The target is a YlbF family regulator from unclassified Spirochaetota, or possibly one domain of it: MEEILKRANELGLLLKKTKAFSEFESISKEVESDPDASALLKKYNEIAETIQRKYELNSPIESYEKEMFRSLTEVVVSNELLRKYIKARDQYMELLLKIYEEIKDIT

The starting nanobody, numbered sequentially along its chain: QVQLQESGGGLVQAGGSLRLSCAASGRTSSTNYMGWFRQAPGKEREFVAAVNLSGGYTYNADSVKGRFTISRDNAKNTVSLQMNSLKPEDTAVYYCAAGLFPGRNDDFYVYWGQGTQVTVSS

The predicted pose of the binder on its target:
Amino acid sequence: MEEILKRANELGLLLKKTKAFSEFESISKEVESDPDASALLKKYNEIAETIQRKYELNSPIESYEKEMFRSLTEVVVSNELLRKYIKARDQYMELLLKIYEEIKDIT
Amino acid sequence: QVQLQESGGGLVQAGGSLRLSCAASGRTSSTNYMGWFRQAPGKEREFVAAVNLSGGYTYNADSVKGRFTISRDNAKNTVSLQMNSLKPEDTAVYYCAAGLFPGRNDDFYVYWGQGTQVTVSS
């Protein structure tokens, strides 16, 4: 147990040295420093979370929730800072997914 | 605003293959994921496959795993679906979709094509 957790910590330190991590961390700080971008992203993430939760519960979303998500998506893609944020997030998340697959498929 | 156009549908015998293509136009920099959904008459629309346009990570429905392969063209926001070992159960209208979130939940895909018919005869 302790050896596995030690190796996981070492992996975490290596992850923080990647370009994907540093770019995502840097752009995240820019978003946090921009009150309008930060508020928009928070609102967007909240509606996305609601939609995903309802999907997991096999519960349909309301029409106004679907329209809100579509409307917020258009506003988010029109914000250059948020476009950069989403790209960096996805690149970092893809790295994490690849690592998870390595752990899951060890043979 | 992103416009999606599917092509490559048609009639094929069971065991055959088809390749679908989806071309994105407009503000293509505003989407990170593209994928395919399908809907047979009288059935709910179901997820088929999706790909991250940046890194190429792919998602596949269990029902098509090993038979269908989604791929992207890095030069354009174009994705293709190679469909092998087709079965009559694969008969449906296939829709290209795009958005900012990955996964099987079609509510996350904001932009949709008009669909292309795939018919698999036995």

All structures and binding effects here are computed, not measured.

The first mutant combines N32D and F108L. In the binder's CDR1, Asn32 hydrogen-bonds to the target's Asp90, while Phe108 in CDR3 rests against target residues Ala48, Ile51, Gln52 and Phe69. Is binding stronger or weaker?

Prediction: Stronger, and this mutant becomes the parent for further changes. Asp32 forms a salt bridge with the target's Lys87, despite the like charge of Asp90 nearby. Leu108 loses Gln52 but keeps the hydrophobic partners, and binder Asn105 gains a hydrogen bond to the target's Ile51 backbone. Either change could be responsible.

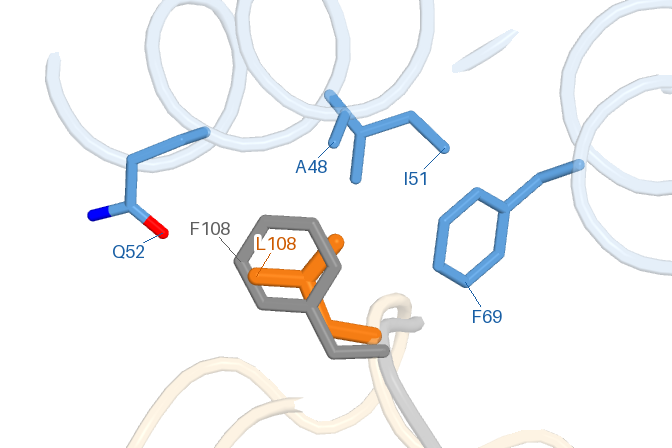
F108L beside target Ala48, Ile51, Gln52 and Phe69, with the old side chain gray, the new one orange and target residues blue. The close-ups each come from a single predicted structure, whose polar contacts are dashed; the text counts only contacts that most of the models share.

D32N and L108F undo those changes, giving up that salt bridge and leucine. With them come G55I, where CDR2 grazes the target's Glu94, and R104Y, where CDR3 grazes its Tyr55. Does this damage binding?

Prediction: It does, severely, and no reliable bound structure emerges. The reversions only restore starting residues, so suspicion falls on the bulky Ile55, on Tyr104 or on the combination.

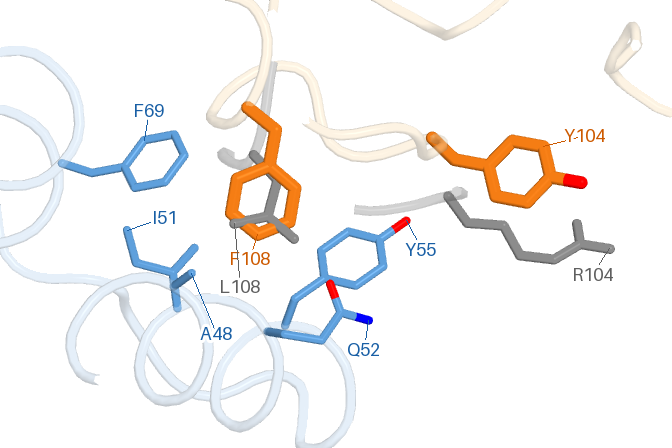
L108F and R104Y with target Ala48, Ile51, Gln52, Tyr55 and Phe69.

N52D and Y57S both alter CDR2. Asn52 hydrogen-bonds to the target's Glu94, and Tyr57 lies across its Glu94, Leu97 and Lys98. Do they help or hurt?

Prediction: They hurt badly, leaving the binder's placement uncertain. Aspartate would put a negative charge beside a glutamate, and serine cannot cover the surface a tyrosine does, so both are plausible culprits.

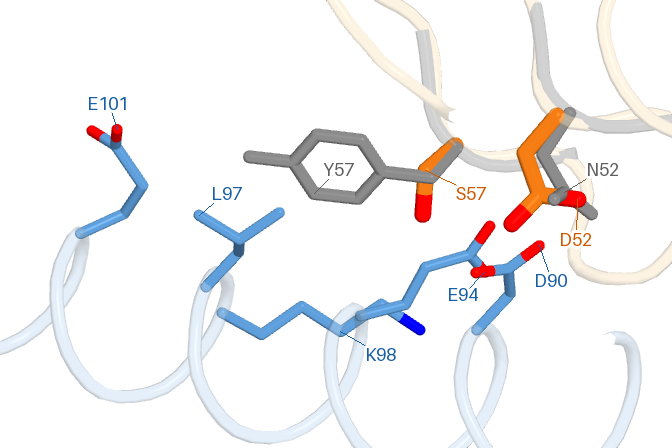
Y57S and N52D overlaid on the parent's pose, near target Asp90, Glu94, Leu97 and Lys98.

L100R, R104K, L108I and Y111M rework CDR3. Leu100 nestles against the target's Tyr44, Thr73 and Val77, Arg104 brushes its Tyr55, Leu108 meets its Ala48, Ile51 and Phe69, and Tyr111 hydrogen-bonds to its Glu74. Is this mutant a poorer binder than the parent?

Prediction: Yes, far poorer, with no convincing complex. Arg100 would bring charge into a largely hydrophobic contact, and methionine lacks the tyrosine's hydroxyl, but the effects cannot be separated.

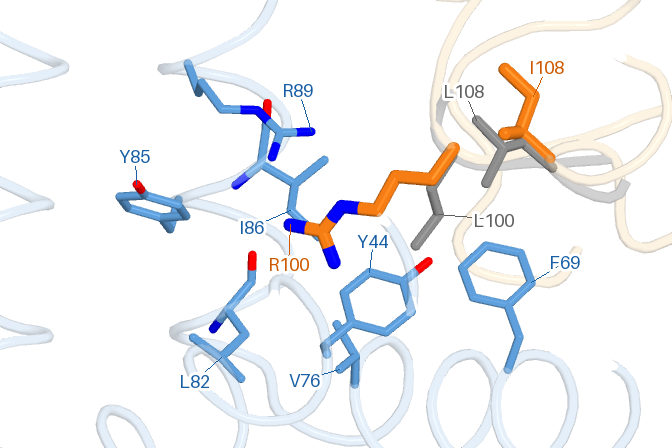
L100R and L108I overlaid on the parent's pose, near target Tyr44, Phe69, Val76 and Arg89.

Next come M34T, S54N, G55T and L108F. Met34 has no lasting contact, Ser54 hydrogen-bonds to the target's Lys87, Gly55 skims its Glu94, and Leu108 occupies its Ala48 patch. Stronger or weaker?

Prediction: Neither; about equal, so the parent stays. Thr55 hydrogen-bonds to Glu94, Phe108 regains Gln52, and CDR1 engages the target's Arg83. However, Asn54 only brushes Lys87 and binder Asn105 loses its backbone partner. Gains and losses may cancel.

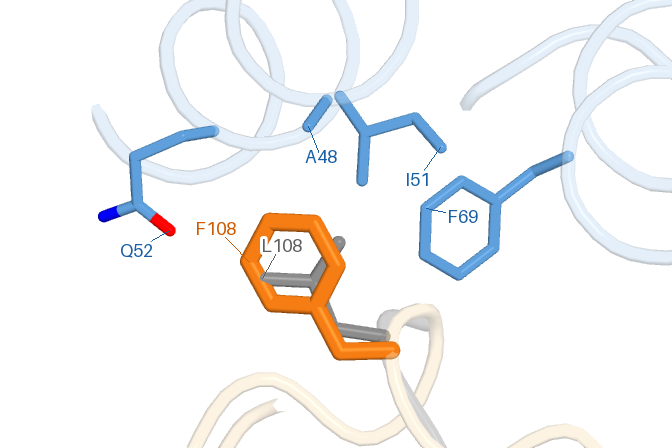
L108F against target Ala48, Ile51, Gln52 and Phe69.

Now S54N stands alone, replacing the CDR2 serine that hydrogen-bonds to the target's Lys87. Does it damage binding?

Prediction: It doesn't; binding improves, and this is the new parent. Asn54 leans against Lys87 instead. Elsewhere, the target's Arg83 gains a salt bridge from binder Asp32 and a hydrogen bond from the binder's Ser29 backbone, while binder Tyr33 hydrogen-bonds to target Glu94. The benefit may be indirect, through better seating of CDR1.

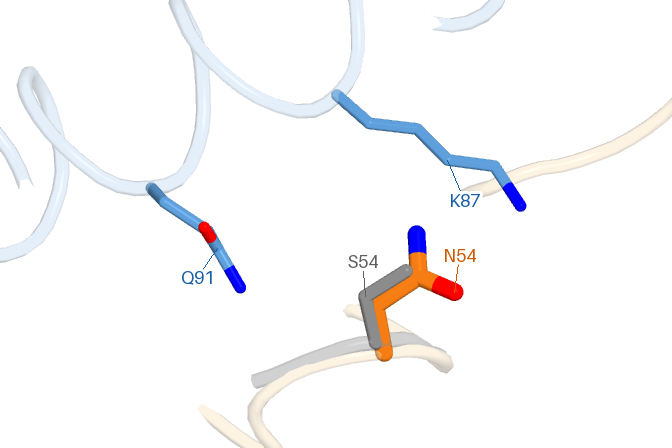
S54N near target Lys87 and Gln91.

T31Y enlarges a CDR1 residue that makes only glancing contact with the target's Arg83. Does it help or hurt?

Prediction: Neither, and it is not kept. The tyrosine engages Arg83 no more closely, and binder Ser30 slips off the target's Val77. The ring apparently finds little to hold.

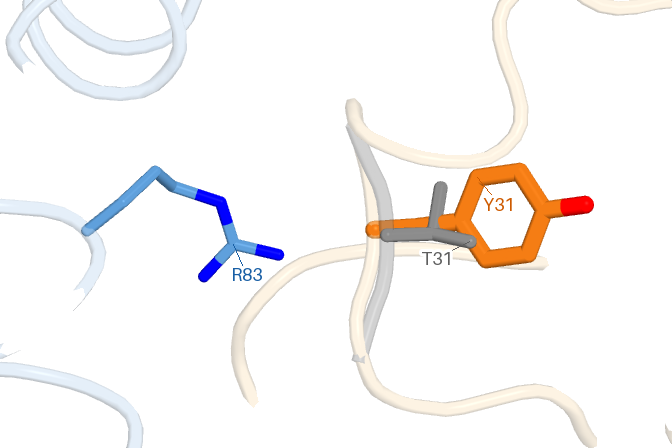
T31Y near target Arg83.

T31Y returns alongside G55T, F101I and Y109W. Thr31 grazes the target's Arg83, CDR3's Phe101 sits against its Tyr44, Ala48 and Phe69, and neither Gly55 nor Tyr109 has a consistent partner. Is this a poorer binder than the parent?

Prediction: No, a better one, and all four changes carry forward. Thr55 meets the target's Gln91 and hydrogen-bonds to its Glu94, which loses its bonds to binder Tyr33 and Tyr59. Ile101 keeps Tyr44 and Phe69, Tyr31 stays peripheral, and Trp109 finds no regular partner. Thr55 is a tempting explanation, but it is not tested alone and appeared earlier in a neutral mutant.

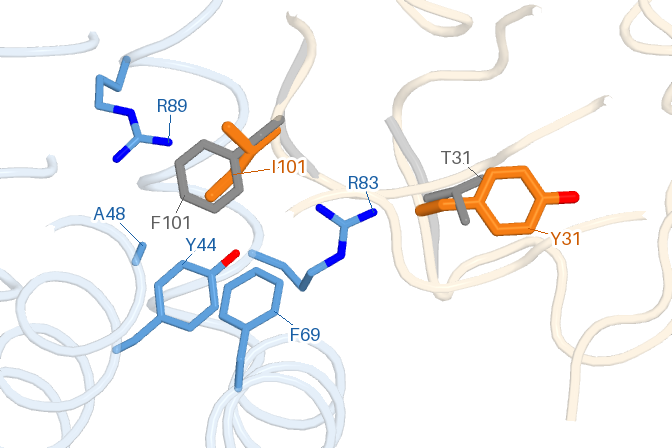
F101I and T31Y with target Tyr44, Ala48, Phe69, Arg83 and Arg89.

Y31L replaces the tyrosine skimming the target's Arg83, and N52Q lengthens the asparagine that touches and hydrogen-bonds to its Glu94. Stronger or weaker?

Prediction: Much weaker. Gln52 leaves Glu94 and only brushes the target's Asp90, Leu31 has no stable contact, and binder Asp32 loses hold of target Arg83 and Lys87. Since position 31 accepts both threonine and tyrosine, the likelier cause is an amide that now reaches too far.

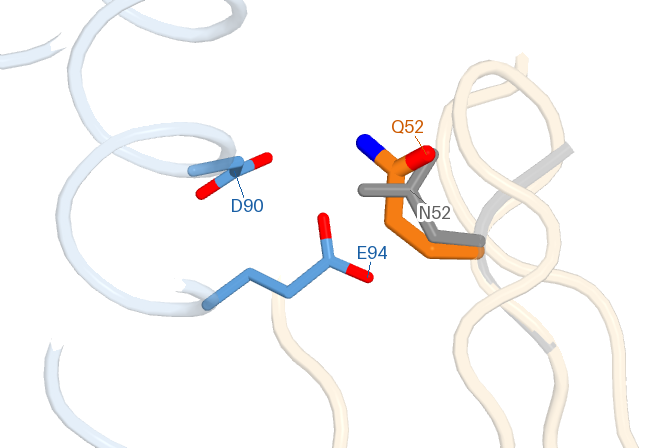
N52Q near target Asp90 and Glu94.

I101R puts a charge where CDR3's isoleucine contacts the target's Tyr44 and Phe69. Does that damage binding?

Prediction: It doesn't; binding holds steady, and the parent stays. Arg101 loses Tyr44 and approaches the target's similarly charged Arg89, yet still lies against Phe69. Its long hydrocarbon stem may be an adequate stand-in.

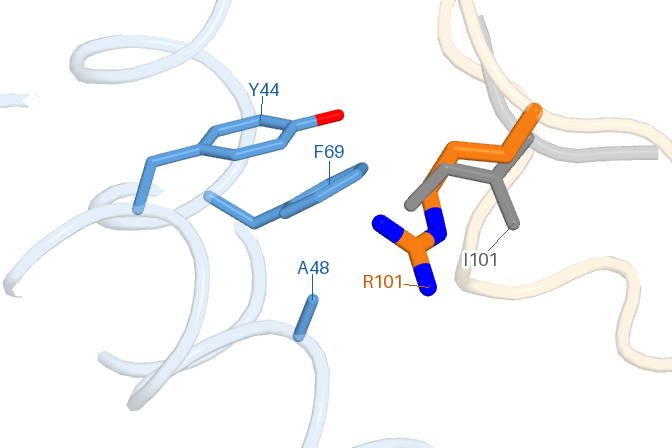
I101R with target Tyr44, Ala48 and Phe69.

D32Q neutralizes the aspartate that pairs with the target's Arg83 and touches its Lys87, while L100I reshapes the leucine against its Thr73 and Val77. Do they help or hurt?

Prediction: They hurt. Gln32 only grazes the target's Ile86 and Asp90. Ile100 keeps the leucine's partners and adds the target's Tyr44 and a backbone hydrogen bond to its Arg89, so the lost salt bridge looks the more probable cause.

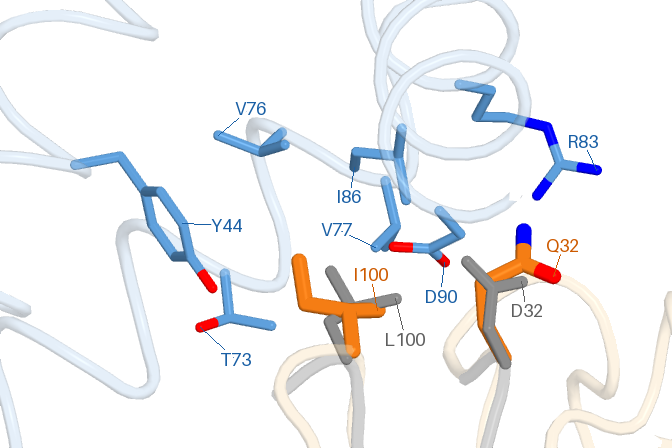
L100I and D32Q with target Tyr44, Thr73, Val77, Arg83, Ile86 and Asp90.

Y31I and R104Y swap residues that lightly touch the target's Arg83 and Tyr55, respectively. Is this mutant a poorer binder than the parent?

Prediction: No, an equivalent one, and it is set aside. Both new side chains remain at the fringe, which probably explains their tolerance. That also makes G55I the stronger suspect in the second mutant, although the surrounding sequence differs.

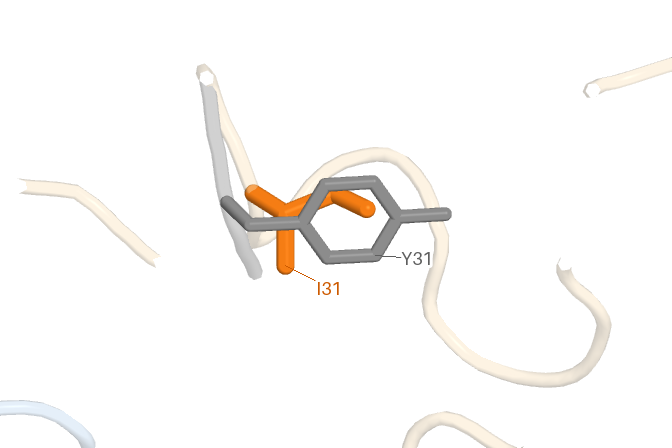
Y31I, with no target residue close enough to draw.

Consider S30K, D32Q, L100A and N105D together. Ser30 skims the target's Glu74 and Val77, Asp32 pairs with its Arg83, and Leu100 covers its Thr73 and Val77. Asn105 hydrogen-bonds to its Ile51 backbone and Gln52 while resting against its Tyr55. Stronger or weaker?

Prediction: Far weaker, with no trustworthy binding arrangement. Removing a salt bridge, shrinking a hydrophobic contact and replacing a hydrogen-bond donor could each contribute.

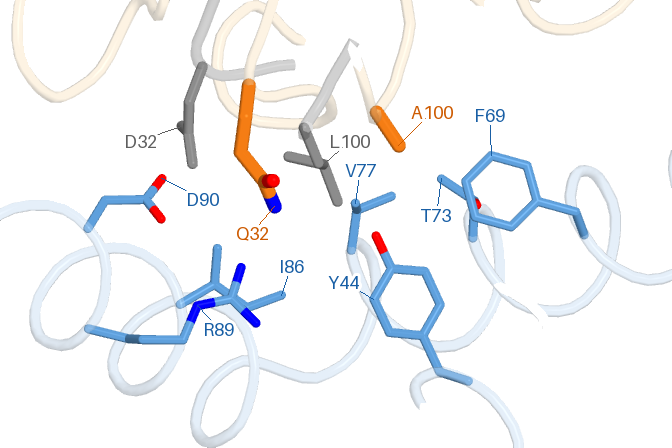
L100A and D32Q with target Tyr44, Thr73, Val77, Arg89 and Asp90.

R27H shortens a CDR1 residue that just reaches the target's Glu74. Does it damage binding?

Prediction: It doesn't; binding is about the same, and the parent stays. His27 has no persistent contact. Binder Tyr111 loses its hydrogen bond to Glu74, perhaps offset by a new one between the binder's Tyr31 backbone and the target's Arg83.

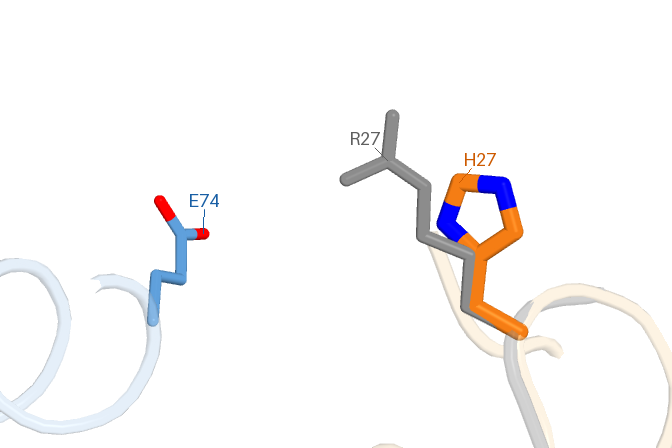
R27H near target Glu74.

Y57K removes the ring spanning the target's Glu94, Leu97 and Lys98, and L100F enlarges the leucine beside its Thr73 and Val77. Do they help or hurt?

Prediction: They hurt greatly. Phe100 keeps both partners, but Lys57 merely brushes Glu94, and binder Tyr33 lets go of the target's Asp90. A new salt bridge from binder Asp107 to target Lys66 does not compensate. Losing the tyrosine's broad surface seems the likelier problem, though the larger Phe100 could also shift the binder.

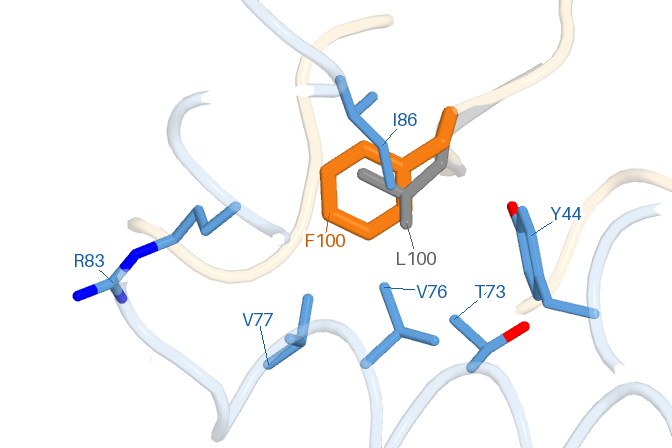
L100F with target Tyr44, Thr73, Val76 and Val77.

N54S restores the original serine where the asparagine now only grazes the target's Lys87. Is this a poorer binder than the parent?

Prediction: No, an equivalent one, so Asn54 stays. Ser54 hydrogen-bonds to Lys87 again, and binder Asp32 forms a salt bridge with that lysine. The asparagine's earlier advantage appears to depend on the surrounding sequence.

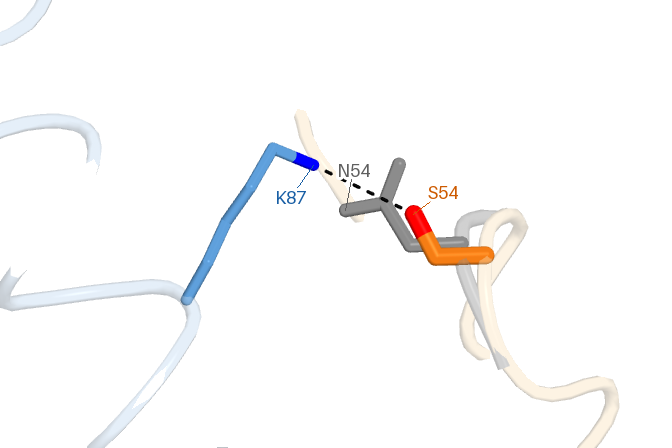
N54S near target Lys87.

The best design is the eighth mutant, carrying T31Y, N32D, S54N, G55T, F101I, F108L and Y109W. It has a confidently modelled interface and is predicted to bind far better than the start: QVQLQESGGGLVQAGGSLRLSCAASGRTSSYDYMGWFRQAPGKEREFVAAVNLNTGYTYNADSVKGRFTISRDNAKNTVSLQMNSLKPEDTAVYYCAAGLIPGRNDDLWVYWGQGTQVTVSS

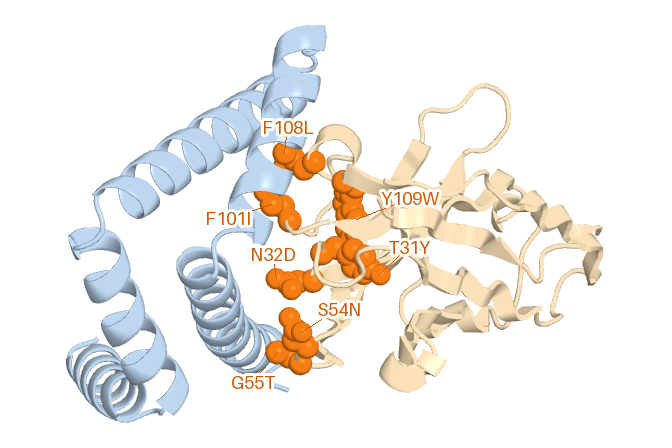
The final complex, with the target pale blue, the binder pale orange and side chains that differ from the start as orange spheres.

For this largely helical target surface, the predictions favor hydrophobic contacts from CDR3: binder Leu100 against target Thr73 and Val77, Leu108 against Ala48, Ile51 and Phe69, and Val110 against Phe69 and Thr73. Binder position 101 also meets Phe69 but accepts isoleucine or arginine, while binder Asn105 supplies hydrogen bonds to target Ile51 and Gln52.

Along the target's charged stretch, they favor an acidic binder residue at 32 facing Arg83 and Lys87, with binder Tyr33 bonding to Asp90. The target's Glu94 suits compact, neutral donors, Asn52 and Thr55, and the adjacent Leu97 and Lys98 suit the broad ring of binder Tyr57. Binder positions 27, 31, 54 and 104 look more forgiving.

The predictions argue against neutralizing Asp32, charging or lengthening Asn52, replacing Tyr57, making position 100 tiny or charged, and possibly putting isoleucine at 55. Each of these warnings comes from mutants with several changes, so each remains an inference.